An antibody Fv against a bacterial acylphosphatase

The target was a bacterial acylphosphatase, a small enzyme that hydrolyzes acyl phosphates. The binder was an antibody Fv.

Target sequence: MKEYEIKVCGRVQGVWFRKFTKEKAKETGIKGWVKNLPDGNVLVIAQAEKTDLDTFIDYLKVGPPMARVDKIFTSENNVLSDFDNFSIKY

Starting Fv: VH: EVQLVESGGGLVQPGGSLRLSCAASGYTLINDIVNWVRQAPGKGLEWVGDILFLLGFTNYNQNFKDRFTISRDKSKNTAYLQMNSLRAEDTAVYYCARQSLNPNDEIILGYWGQGTLVTVSS VL: DIQMTQSPSSLSASVGDRVTITCRASESVSVGGRNFLNWFQQKPGKAPKLLIYSASKLHSGVPSRFSGSGSGTDFTLTISSLQPEDFATYYCHQYKDDTHAFGQGTKVEIK

Computed backbone of the complex, before any changes:
């Protein structure tokens, strides 16, 4: 069980990216949340086994049809948060 | 030229149901977001919700979320607005409008249909 | 939800006048240098027509007397020299966070 902080950079707001992220989290068993950042990027906190996290990140690299994902930055958090679902934060 | 045509409006009693259609001609909606926007007589514009045509993802104005459902049929190039438990205040012209997902196009809600009138009356 | 408030609700002006309509959002609709703000014109019995997108960009076929400005929470539509065909209701519109809201509208009447 690991927890990642993932920053998704590019044209990723106004393109349904957070709904796409939540759906893929559901499909891959990811807990955590996603939010839009003031700089135009998207932040994801994702908790799961490493193999599920790797699959989830591969989905984020593609994104929904209207998104352009330029870069993804991932760091592992040292402490696991207590999540029971995956949600969109505003 | 792209044309959006709404249909299915008419007179309905309170508590009734009605399904509106938004069909596109001269263009496929597969790479579009289709929006529903309504306007009560003498009132302003009110966003109802939308659908990402390819994936079927929907967003709703919270005021309609429990009574209205947006869907689409890819084979008919058509989006739908299902309205249930209709009230007098739902009387309005209902428009569909589209946003292209072309990455070179910043325009949203640039193309509108002519609207279809829904009247909810005893 | 982001509320959009227009001012004024209505106005009367003469042909040739400079007209200014303002729109205020309850929170910023500007993110990463993008403005999620449009302006629409609607004439009686017709569907709305897009005038300005991204706060300041003129839609194709819209006369250059229309201009938009602003960022953050405060936006302005300007008609530099009002024409008889500009009698209409004008709406600002935001679509930040993939949800939409319109201002209540500003009715422009020709004196």
């Amino acid at each position: 069980m690991k927890e990642y902080e993932i920053k998704v950079c590019g044209r990723v707001q106004g393109v349904w990216f957070r709904k796409f992220t939540k759906e893929k989290a559901k499909e891959t068993g990811i807990k955590g949340w996603v939010k839009n950042l003031p700089d135009g990027n998207v932040l994801v906190i994702a908790q799961a086994e490493k193999t599920d996290l790797d699959t989830f990140i591969d989905y984020l690299k593609v994104g929904p049809p209207m998104a352009r994902v330029d870069k993804i930055f991932t760091s592992e958090n040292n402490v696991l948060s207590d999540f029971d679902n995956f949600s969109i934060k505003y | 030229e792209v044309q959006l045509v709404e249909s299915g409006g008419g007179l309905v009693q309170p508590g009734g149901s009605l399904r509106l259609s938004c069909a596109a001609s001269g263009y496929t909606l597969i790479n579009d977001i289709v929006n529903w926007v309504r306007q009560a007589p003498g009132k302003g514009l009110e966003w109802v919700g939308d659908i990402l045509f390819l994936l079927g993802f929907t967003n709703y104005n919270q005021n309609f979320k429990d009574r209205f459902t947006i869907s689409r049929d890819k084979s008919k190039n058509t989006a739908y607005l299902q309205m249930n438990s209709l009230r007098a205040e739902d009387t309005a012209v209902y428009y569909c409008a589209r946003q292209s997902l072309n990455p070179n196009d910043e325009i949203i809600l640039g193309y509108w249909g002519q609207g279809t009138l829904v009247t909810v009356s005893s | 939800d982001i509320q959009m408030t227009q001012s004024p609700s209505s106005l009367s002006a003469s042909v040739g006048d400079r007209v200014t309509i303002t729109c205020r959002a309850s929170e910023s609709v500007s993110v990463g240098g993008r403005n999620f703000l449009n302006w629409f014109q609607q004439k009686p019995g017709k569907a709305p027509k897009l005038l300005i997108y991204s706060a300041s960009k003129l839609h194709s076929g819209v006369p250059s007397r229309f201009s938009g400005s602003g960022s953050g929470t405060d936006f302005t539509l300007t008609i530099s020299s009002l024409q008889p065909e500009d009698f209409a209701t004008y709406y600002c519109h935001q679509y930040k966070d993939d949800t939409h809201a319109f201002g209540q509208g500003t009715k422009v009447e020709i004196k």

The site comprised the stretch from Arg11 to Trp16, the helical residues Arg18, Lys19, Phe20 and Glu23, the segments Asn36 to Gly40 and Pro64 to Met66, and Tyr90. Binder residues are marked VH or VL and numbered sequentially along each chain; unmarked residues belong to the target. All structures and binding effects described here were computed and would need experiments to confirm them.

In the starting design, VH Ile33, Asp50, Leu52, Phe57 and Asn59 surrounded Trp16, while the light chain reached Gln13, Arg18 and Pro38. Each trial altered the parent sequence, meaning the most favored design up to that point.

With VH p.Asp105Gly + VL p.Val31Ser in place, predicted binding rose sharply. In CDR-H3, VH Asp105 had only grazed Arg11, whereas the glycine backbone hydrogen-bonded to it. In CDR-L1, VL Val31 had rested against Pro38; serine hydrogen-bonded to Gln13 and the backbone of Leu37, Pro38 and Gly40. An unfavorable approach of VL Arg34 to Arg11 also disappeared. Smaller residues may have let both loops settle closer, although their contributions could not be separated. The variant became the parent sequence.

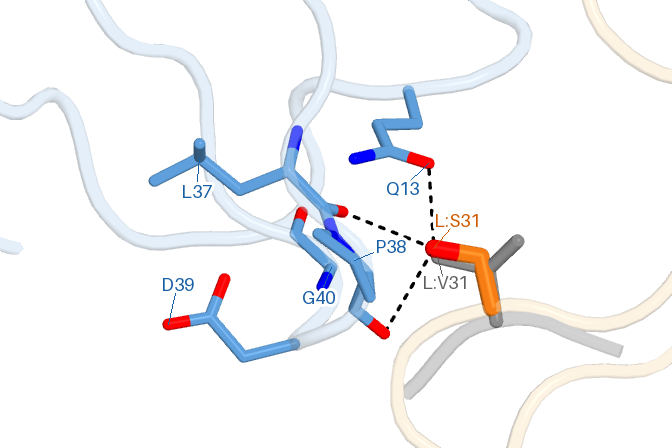
VL p.Val31Ser beside Gln13 and Leu37 to Gly40, with the old side chain gray, the new one orange and target residues blue. Here and below, any dashes link polar atoms that lie close in one sampled model; a bond that most other predictions lack is treated as absent in the text.

For the binder carrying VH p.Val34Ile + VL p.Ser31Glu, predicted association was strongly disfavored relative to the parent sequence. No reliable pose emerged, so the new contacts were unknown. VH Val34 had made no lasting target contact, but VL Ser31 had sat against the target backbone, where a longer, negatively charged glutamate would plausibly fit poorly. The pair was discarded.

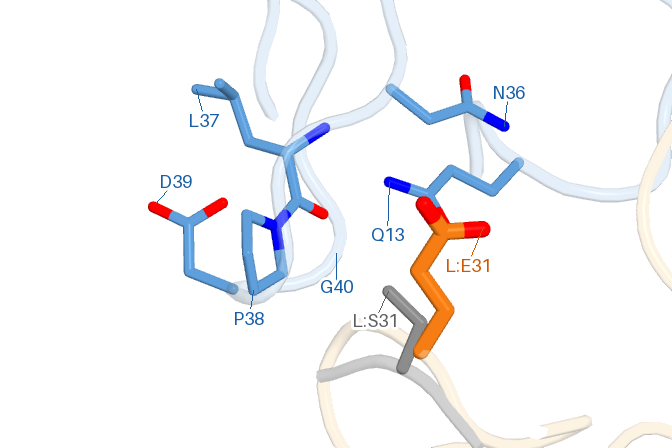
VL p.Ser31Glu, laid onto the earlier design's pose, near Gln13 and Asn36 to Gly40.

With VH p.Asp50Trp + VL p.Tyr95Gln, the Fv likely ranked far below the parent sequence as a binder. Again the complex could not be modelled with confidence. VH Asp50 in CDR-H2 had lain against Trp16, and VL Tyr95 in CDR-L3 had brushed Gly14. A bulky indole may have crowded Trp16, but either mutation could have been responsible, and neither was kept.

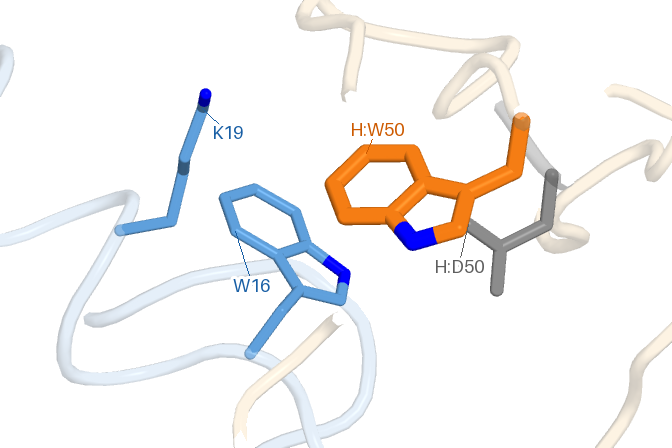
VH p.Asp50Trp with Trp16 and Lys19.

When VL p.Leu37Phe was made, predicted binding stayed about level. Neither leucine nor phenylalanine at this CDR-L1 position engaged the target consistently, which fitted the indifferent result, although VH Ile107 lost its contact with Met66. The parent sequence was retained.

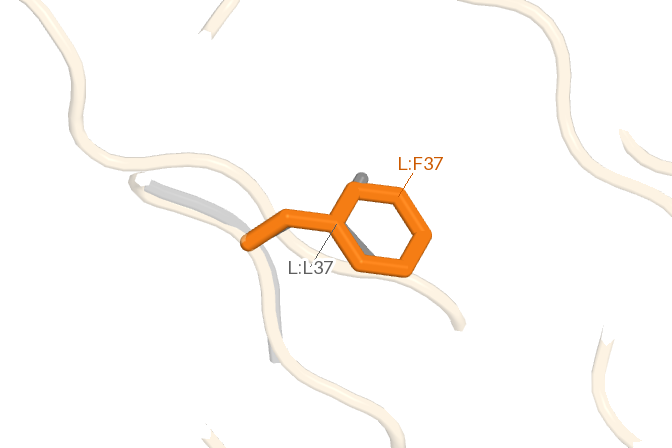
VL p.Leu37Phe, with no target residue close enough to be drawn.

The VH p.Leu52Val + VH p.Ser100Pro variant was compared with the parent sequence, and its computed binding was worse. VH Leu52 had spanned Trp16 and Pro65, while the shorter valine reached only Trp16. Proline gave up the faint contact of VH Ser100 with Met66 and may have constrained CDR-H3. The pose also changed, making a local explanation uncertain. The variant was set aside.

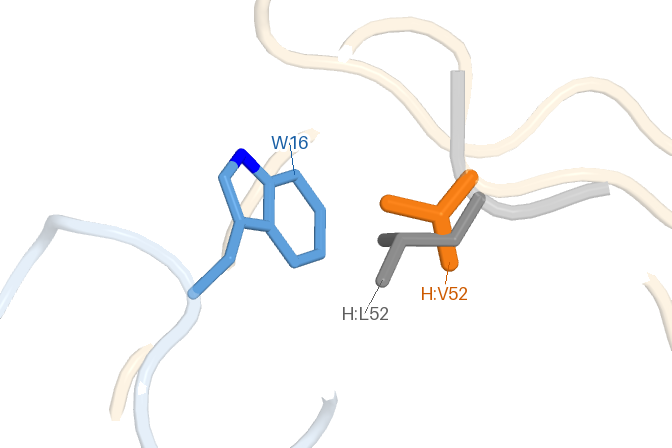
VH p.Leu52Val beside Trp16, with the old binder laid onto the new pose.

For the VH p.Leu54Ser + VL p.Tyr95Trp variant, binding probably improved. Serine largely withdrew from Pro65, against which VH Leu54 had packed, but tryptophan lay against Gly14, which VL Tyr95 had scarcely reached. Glycine leaves its backbone exposed, so a broad ring may cover it well. VH Asn59 gained a hydrogen bond to Lys19, while some packing on Pro65, Phe20 and Arg11 was lost elsewhere. Both mutations were carried forward.

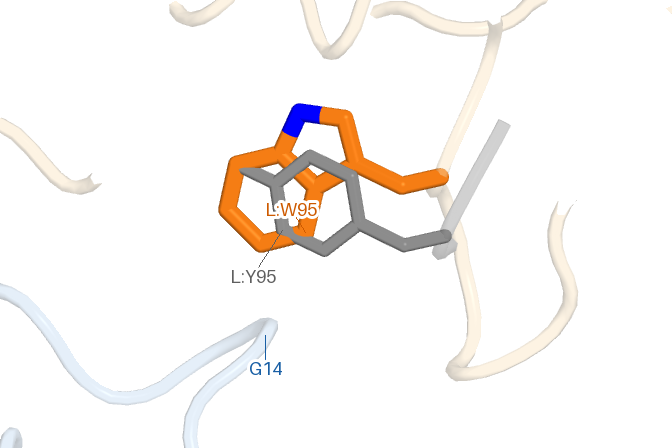
VL p.Tyr95Trp with Gly14.

With VL p.Leu37Phe + VL p.Lys96Phe in place, predicted binding rose. VL Phe37 still stood apart from the target. VL Lys96 had done likewise, and its replacement just reached Gln13, while neighboring VL Asp97 gained a salt bridge to Arg18. Because VL p.Leu37Phe alone had been neutral in an earlier background, VL p.Lys96Phe was the likelier contributor, perhaps by removing a positive charge from a loop facing arginine. This became the parent sequence.

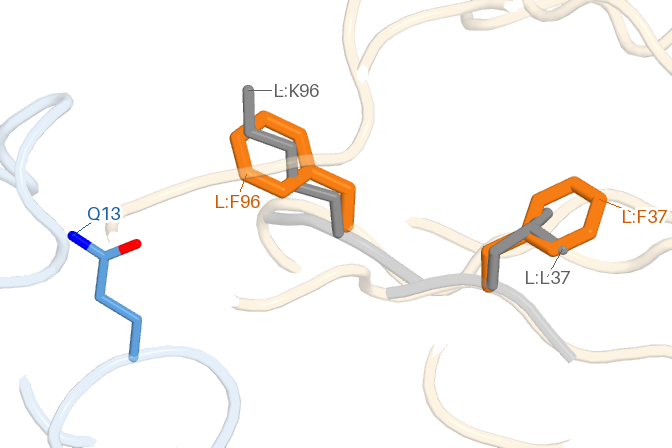
VL p.Lys96Phe + VL p.Leu37Phe, shown with Gln13.

For the binder carrying VH p.Ser54Leu + VH p.Gln99Asp, modelled association was heavily disfavored. The restored VH Leu54 only skimmed Pro65, as serine had, and aspartate lost the slight contact of VH Gln99 with Met66. VH Gly105 and VH Ile107 both let go of Arg11, suggesting that a new charge at the base of CDR-H3 might have disturbed the loop. Neither mutation was adopted.

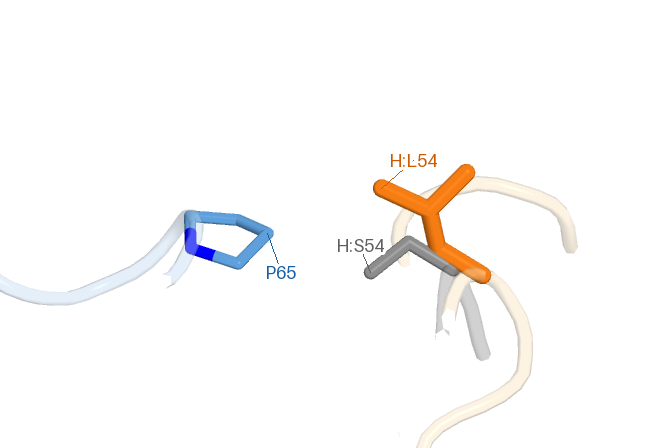
VH p.Ser54Leu beside Pro65.

With VL p.Gly32Ser + VL p.Asp98Asn, the Fv was predicted to rank well below the parent sequence. VL Gly32 had made a main-chain hydrogen bond with Pro38; serine engaged Asp39 instead, and VL Ser31 lost its bonds to Gln13, Leu37 and Pro38. Neutral asparagine could not keep the salt bridge that VL Asp98 had by then formed with Arg18. With both light-chain loops affected, the cost could not be apportioned, and the pair was dropped.

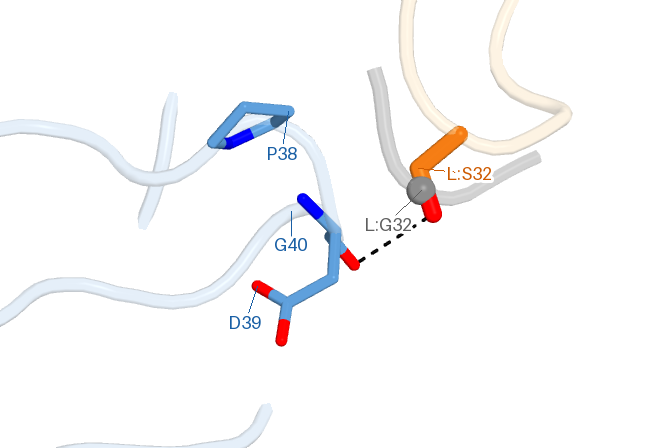
VL p.Gly32Ser with Pro38, Asp39 and Gly40.

When VL p.Ser31Lys was introduced alone, expected binding went down steeply. Lysine leaned on Pro38 but made none of the serine's hydrogen bonds. VL Phe36 also lost contact with Gln13, and VL Asp97 its hydrogen bond to Asn36. The long side chain apparently did not fit and displaced nearby parts of the interface. The parent sequence stood.

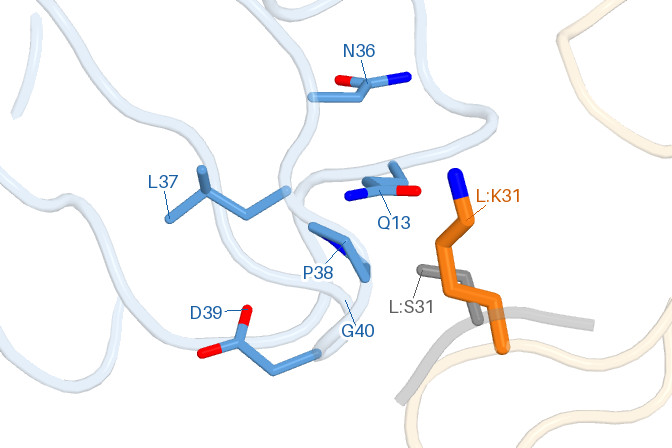
VL p.Ser31Lys near Gln13 and Asn36 to Gly40.

The VH p.Phe57Trp + VL p.Gly32Asn variant was computed to bind much worse than the parent sequence. In CDR-H2, tryptophan covered the same residues as VH Phe57, namely Trp16, Lys19, Phe20 and Glu23. Asparagine, like serine before it, traded the Pro38 bond of VL Gly32 for contact with Asp39, and VL Ser31 lost its bond to Leu37. The recurrence suggested that this turn preferred glycine, though the tryptophan may also have cost something. The variant was not kept.

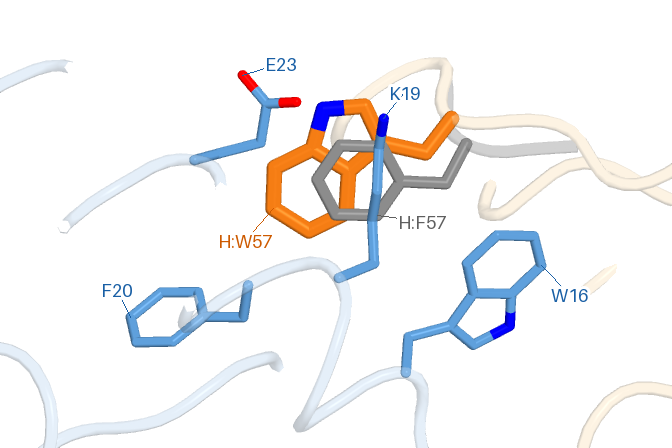
VH p.Phe57Trp against Trp16, Lys19, Phe20 and Glu23.

For the VL p.Ser31Ala variant, binding probably persisted about unchanged. Alanine stayed lightly in touch with Gln13, Leu37, Pro38 and Gly40 but had no hydroxyl with which to bond. Set beside the lysine and glutamate variants, this implied that small size mattered more here than the serine's hydrogen bonds. Serine remained in the parent sequence.

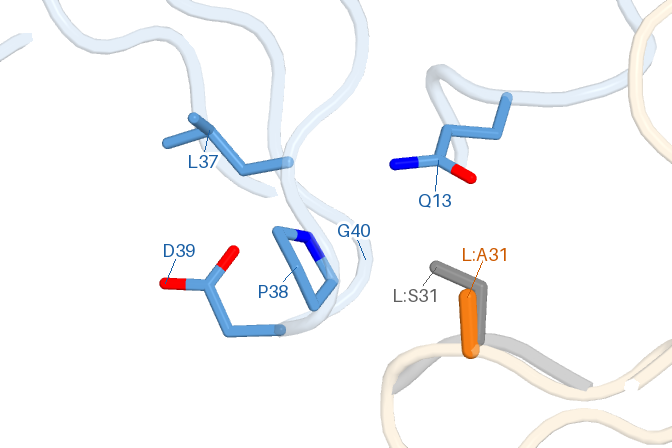
VL p.Ser31Ala beside Gln13 and Leu37 to Gly40.

With VH p.Phe57Gln + VL p.Asp97Gln in place, predicted binding fell sharply. VH Gln57 kept contact with Trp16 and Lys19 and bonded to the Lys19 backbone, but left Phe20 and Glu23. VL Gln97 lost the aspartate's salt bridge to Arg18 and hydrogen bond to Asn36. The new polar contact evidently could not offset the combined loss of aromatic packing and charge pairing, and both mutations were discarded.

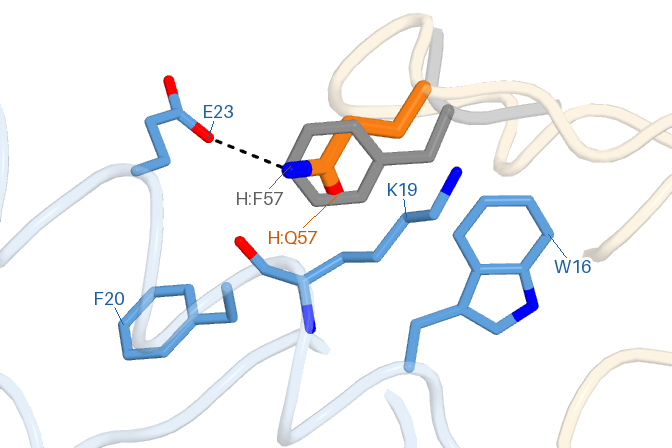
VH p.Phe57Gln with Trp16, Lys19, Phe20 and Glu23.

For the binder carrying VH p.Ser100Met + VH p.Ile107Gln, computed association was disfavored relative to the parent sequence. Methionine, like VH Ser100, made only glancing contact with Met66. VH Ile107 had packed against both Arg11 and Met66; glutamine kept Met66 and bonded to the Gly14 backbone but released Arg11. A nonpolar side chain may better suit the greasy portions of these long target residues. The parent sequence was unchanged.

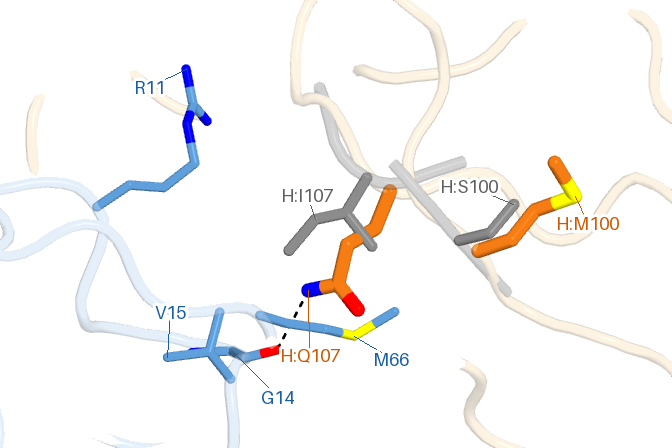
VH p.Ile107Gln + VH p.Ser100Met with Arg11, Gly14, Val15 and Met66.

With VH p.Ile33Ala, the Fv likely ranked above the parent sequence as a binder. In CDR-H1, isoleucine had touched Trp16 and Met66, whereas alanine touched only Trp16. VH Asn59 also stopped packing on Trp16, and VL Asp97 lost its bond to Asn36. These losses did not explain the gain, although relief of crowding around Trp16 was possible. The mutation was carried forward.

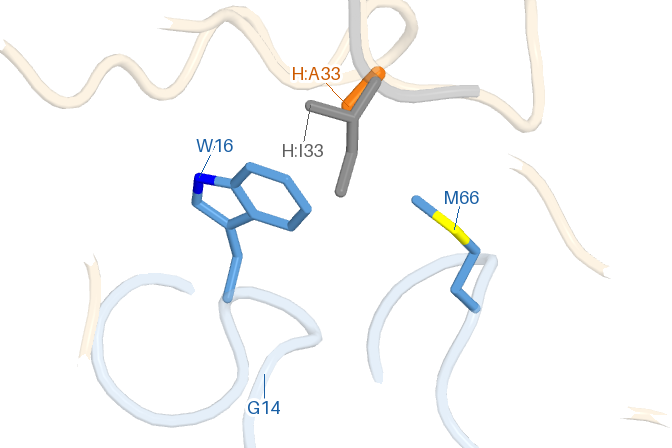
VH p.Ile33Ala with Gly14, Trp16 and Met66.

When VH p.Phe57Arg + VH p.Thr58Tyr were made, predicted binding went down. Arginine formed a salt bridge with Glu23 but surrendered the phenylalanine's packing across Trp16 and the helix. Tyrosine lost the backbone hydrogen bond from VH Thr58 to Lys19. An exposed ion pair was probably poor compensation for these contacts, and the variant was set aside.

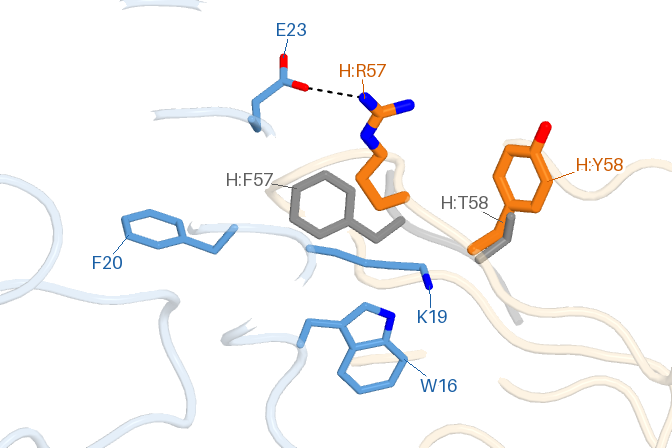
VH p.Phe57Arg + VH p.Thr58Tyr with Trp16, Lys19, Phe20 and Glu23.

The VH p.Phe57Trp + VH p.Gly105Val variant was weighed against the parent sequence, and its modelled binding was far worse. Tryptophan again reached the same partners as phenylalanine. Valine lost the backbone bond of VH Gly105 to Arg11, VH Ile107 left Arg11 and Met66, and VL Arg34 again approached the like-charged Arg11. A branched residue may have distorted CDR-H3, but tryptophan was not cleared, having never been tested alone. Neither was kept.

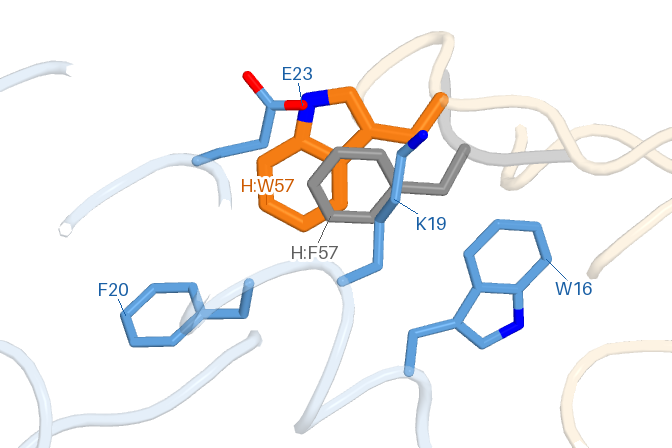
VH p.Phe57Trp beside Trp16, Lys19, Phe20 and Glu23.

For the VH p.Leu101Trp + VL p.Phe96Tyr variant, binding probably deteriorated greatly. VH Leu101 had packed on Arg11 and Met66; tryptophan kept Met66 but turned to Trp16 and the Gly14 backbone. VH Gly105 and VH Ile107 lost their Arg11 contacts, and the latter also left Met66, suggesting that the larger ring had rearranged CDR-H3. VL Tyr96, like the phenylalanine, remained peripheral near Gln13. The parent sequence was retained.

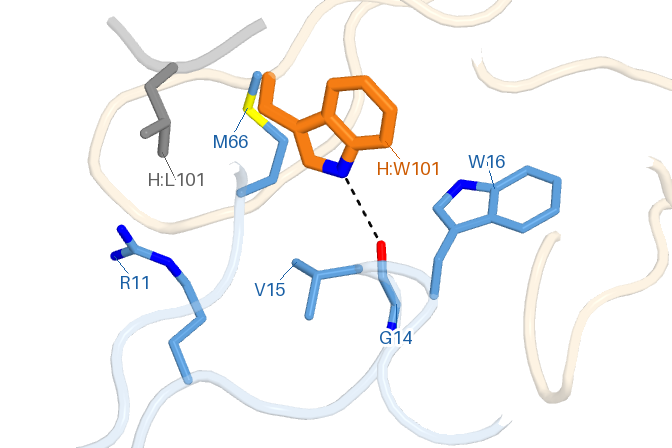
VH p.Leu101Trp with Arg11, Gly14, Trp16 and Met66.

The best design overall combined VH p.Ile33Ala + p.Leu54Ser + p.Asp105Gly with VL p.Val31Ser + p.Leu37Phe + p.Tyr95Trp + p.Lys96Phe. It was predicted to bind far better than the starting Fv, through a confidently modelled interface.

Final Fv: VH: EVQLVESGGGLVQPGGSLRLSCAASGYTLINDAVNWVRQAPGKGLEWVGDILFSLGFTNYNQNFKDRFTISRDKSKNTAYLQMNSLRAEDTAVYYCARQSLNPNGEIILGYWGQGTLVTVSS VL: DIQMTQSPSSLSASVGDRVTITCRASESVSSGGRNFFNWFQQKPGKAPKLLIYSASKLHSGVPSRFSGSGSGTDFTLTISSLQPEDFATYYCHQWFDDTHAFGQGTKVEIK

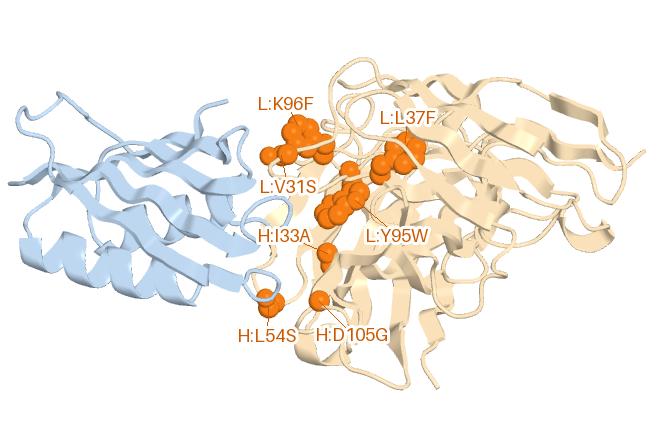
The whole final complex, with the target pale blue, the binder pale orange and side chains differing from the start as orange spheres.

The predictions favored enclosing Trp16 with VH Ala33, Asp50, Leu52 and Phe57, with the phenylalanine extending over the helix and VH Thr58 and Asn59 bonding to Lys19. Arg11 and Met66 were best served by aliphatic VH Leu101 and Ile107, with glycine at VH 105. On the light chain, they favored serine or alanine at VL 31, glycine at VL 32, tryptophan at VL 95 over Gly14, phenylalanine rather than lysine at VL 96, and aspartates at VL 97 and 98 facing Arg18.

They disfavored long, charged residues at VL 31, replacement of the loop glycines, extra bulk at VH 50 or VH 101, neutralization of the VL aspartates, and trading nonpolar packing for isolated polar contacts. Most of these preferences came from paired mutations and remained inferences; the most direct evidence was for small side chains at VL 31 and VH 33.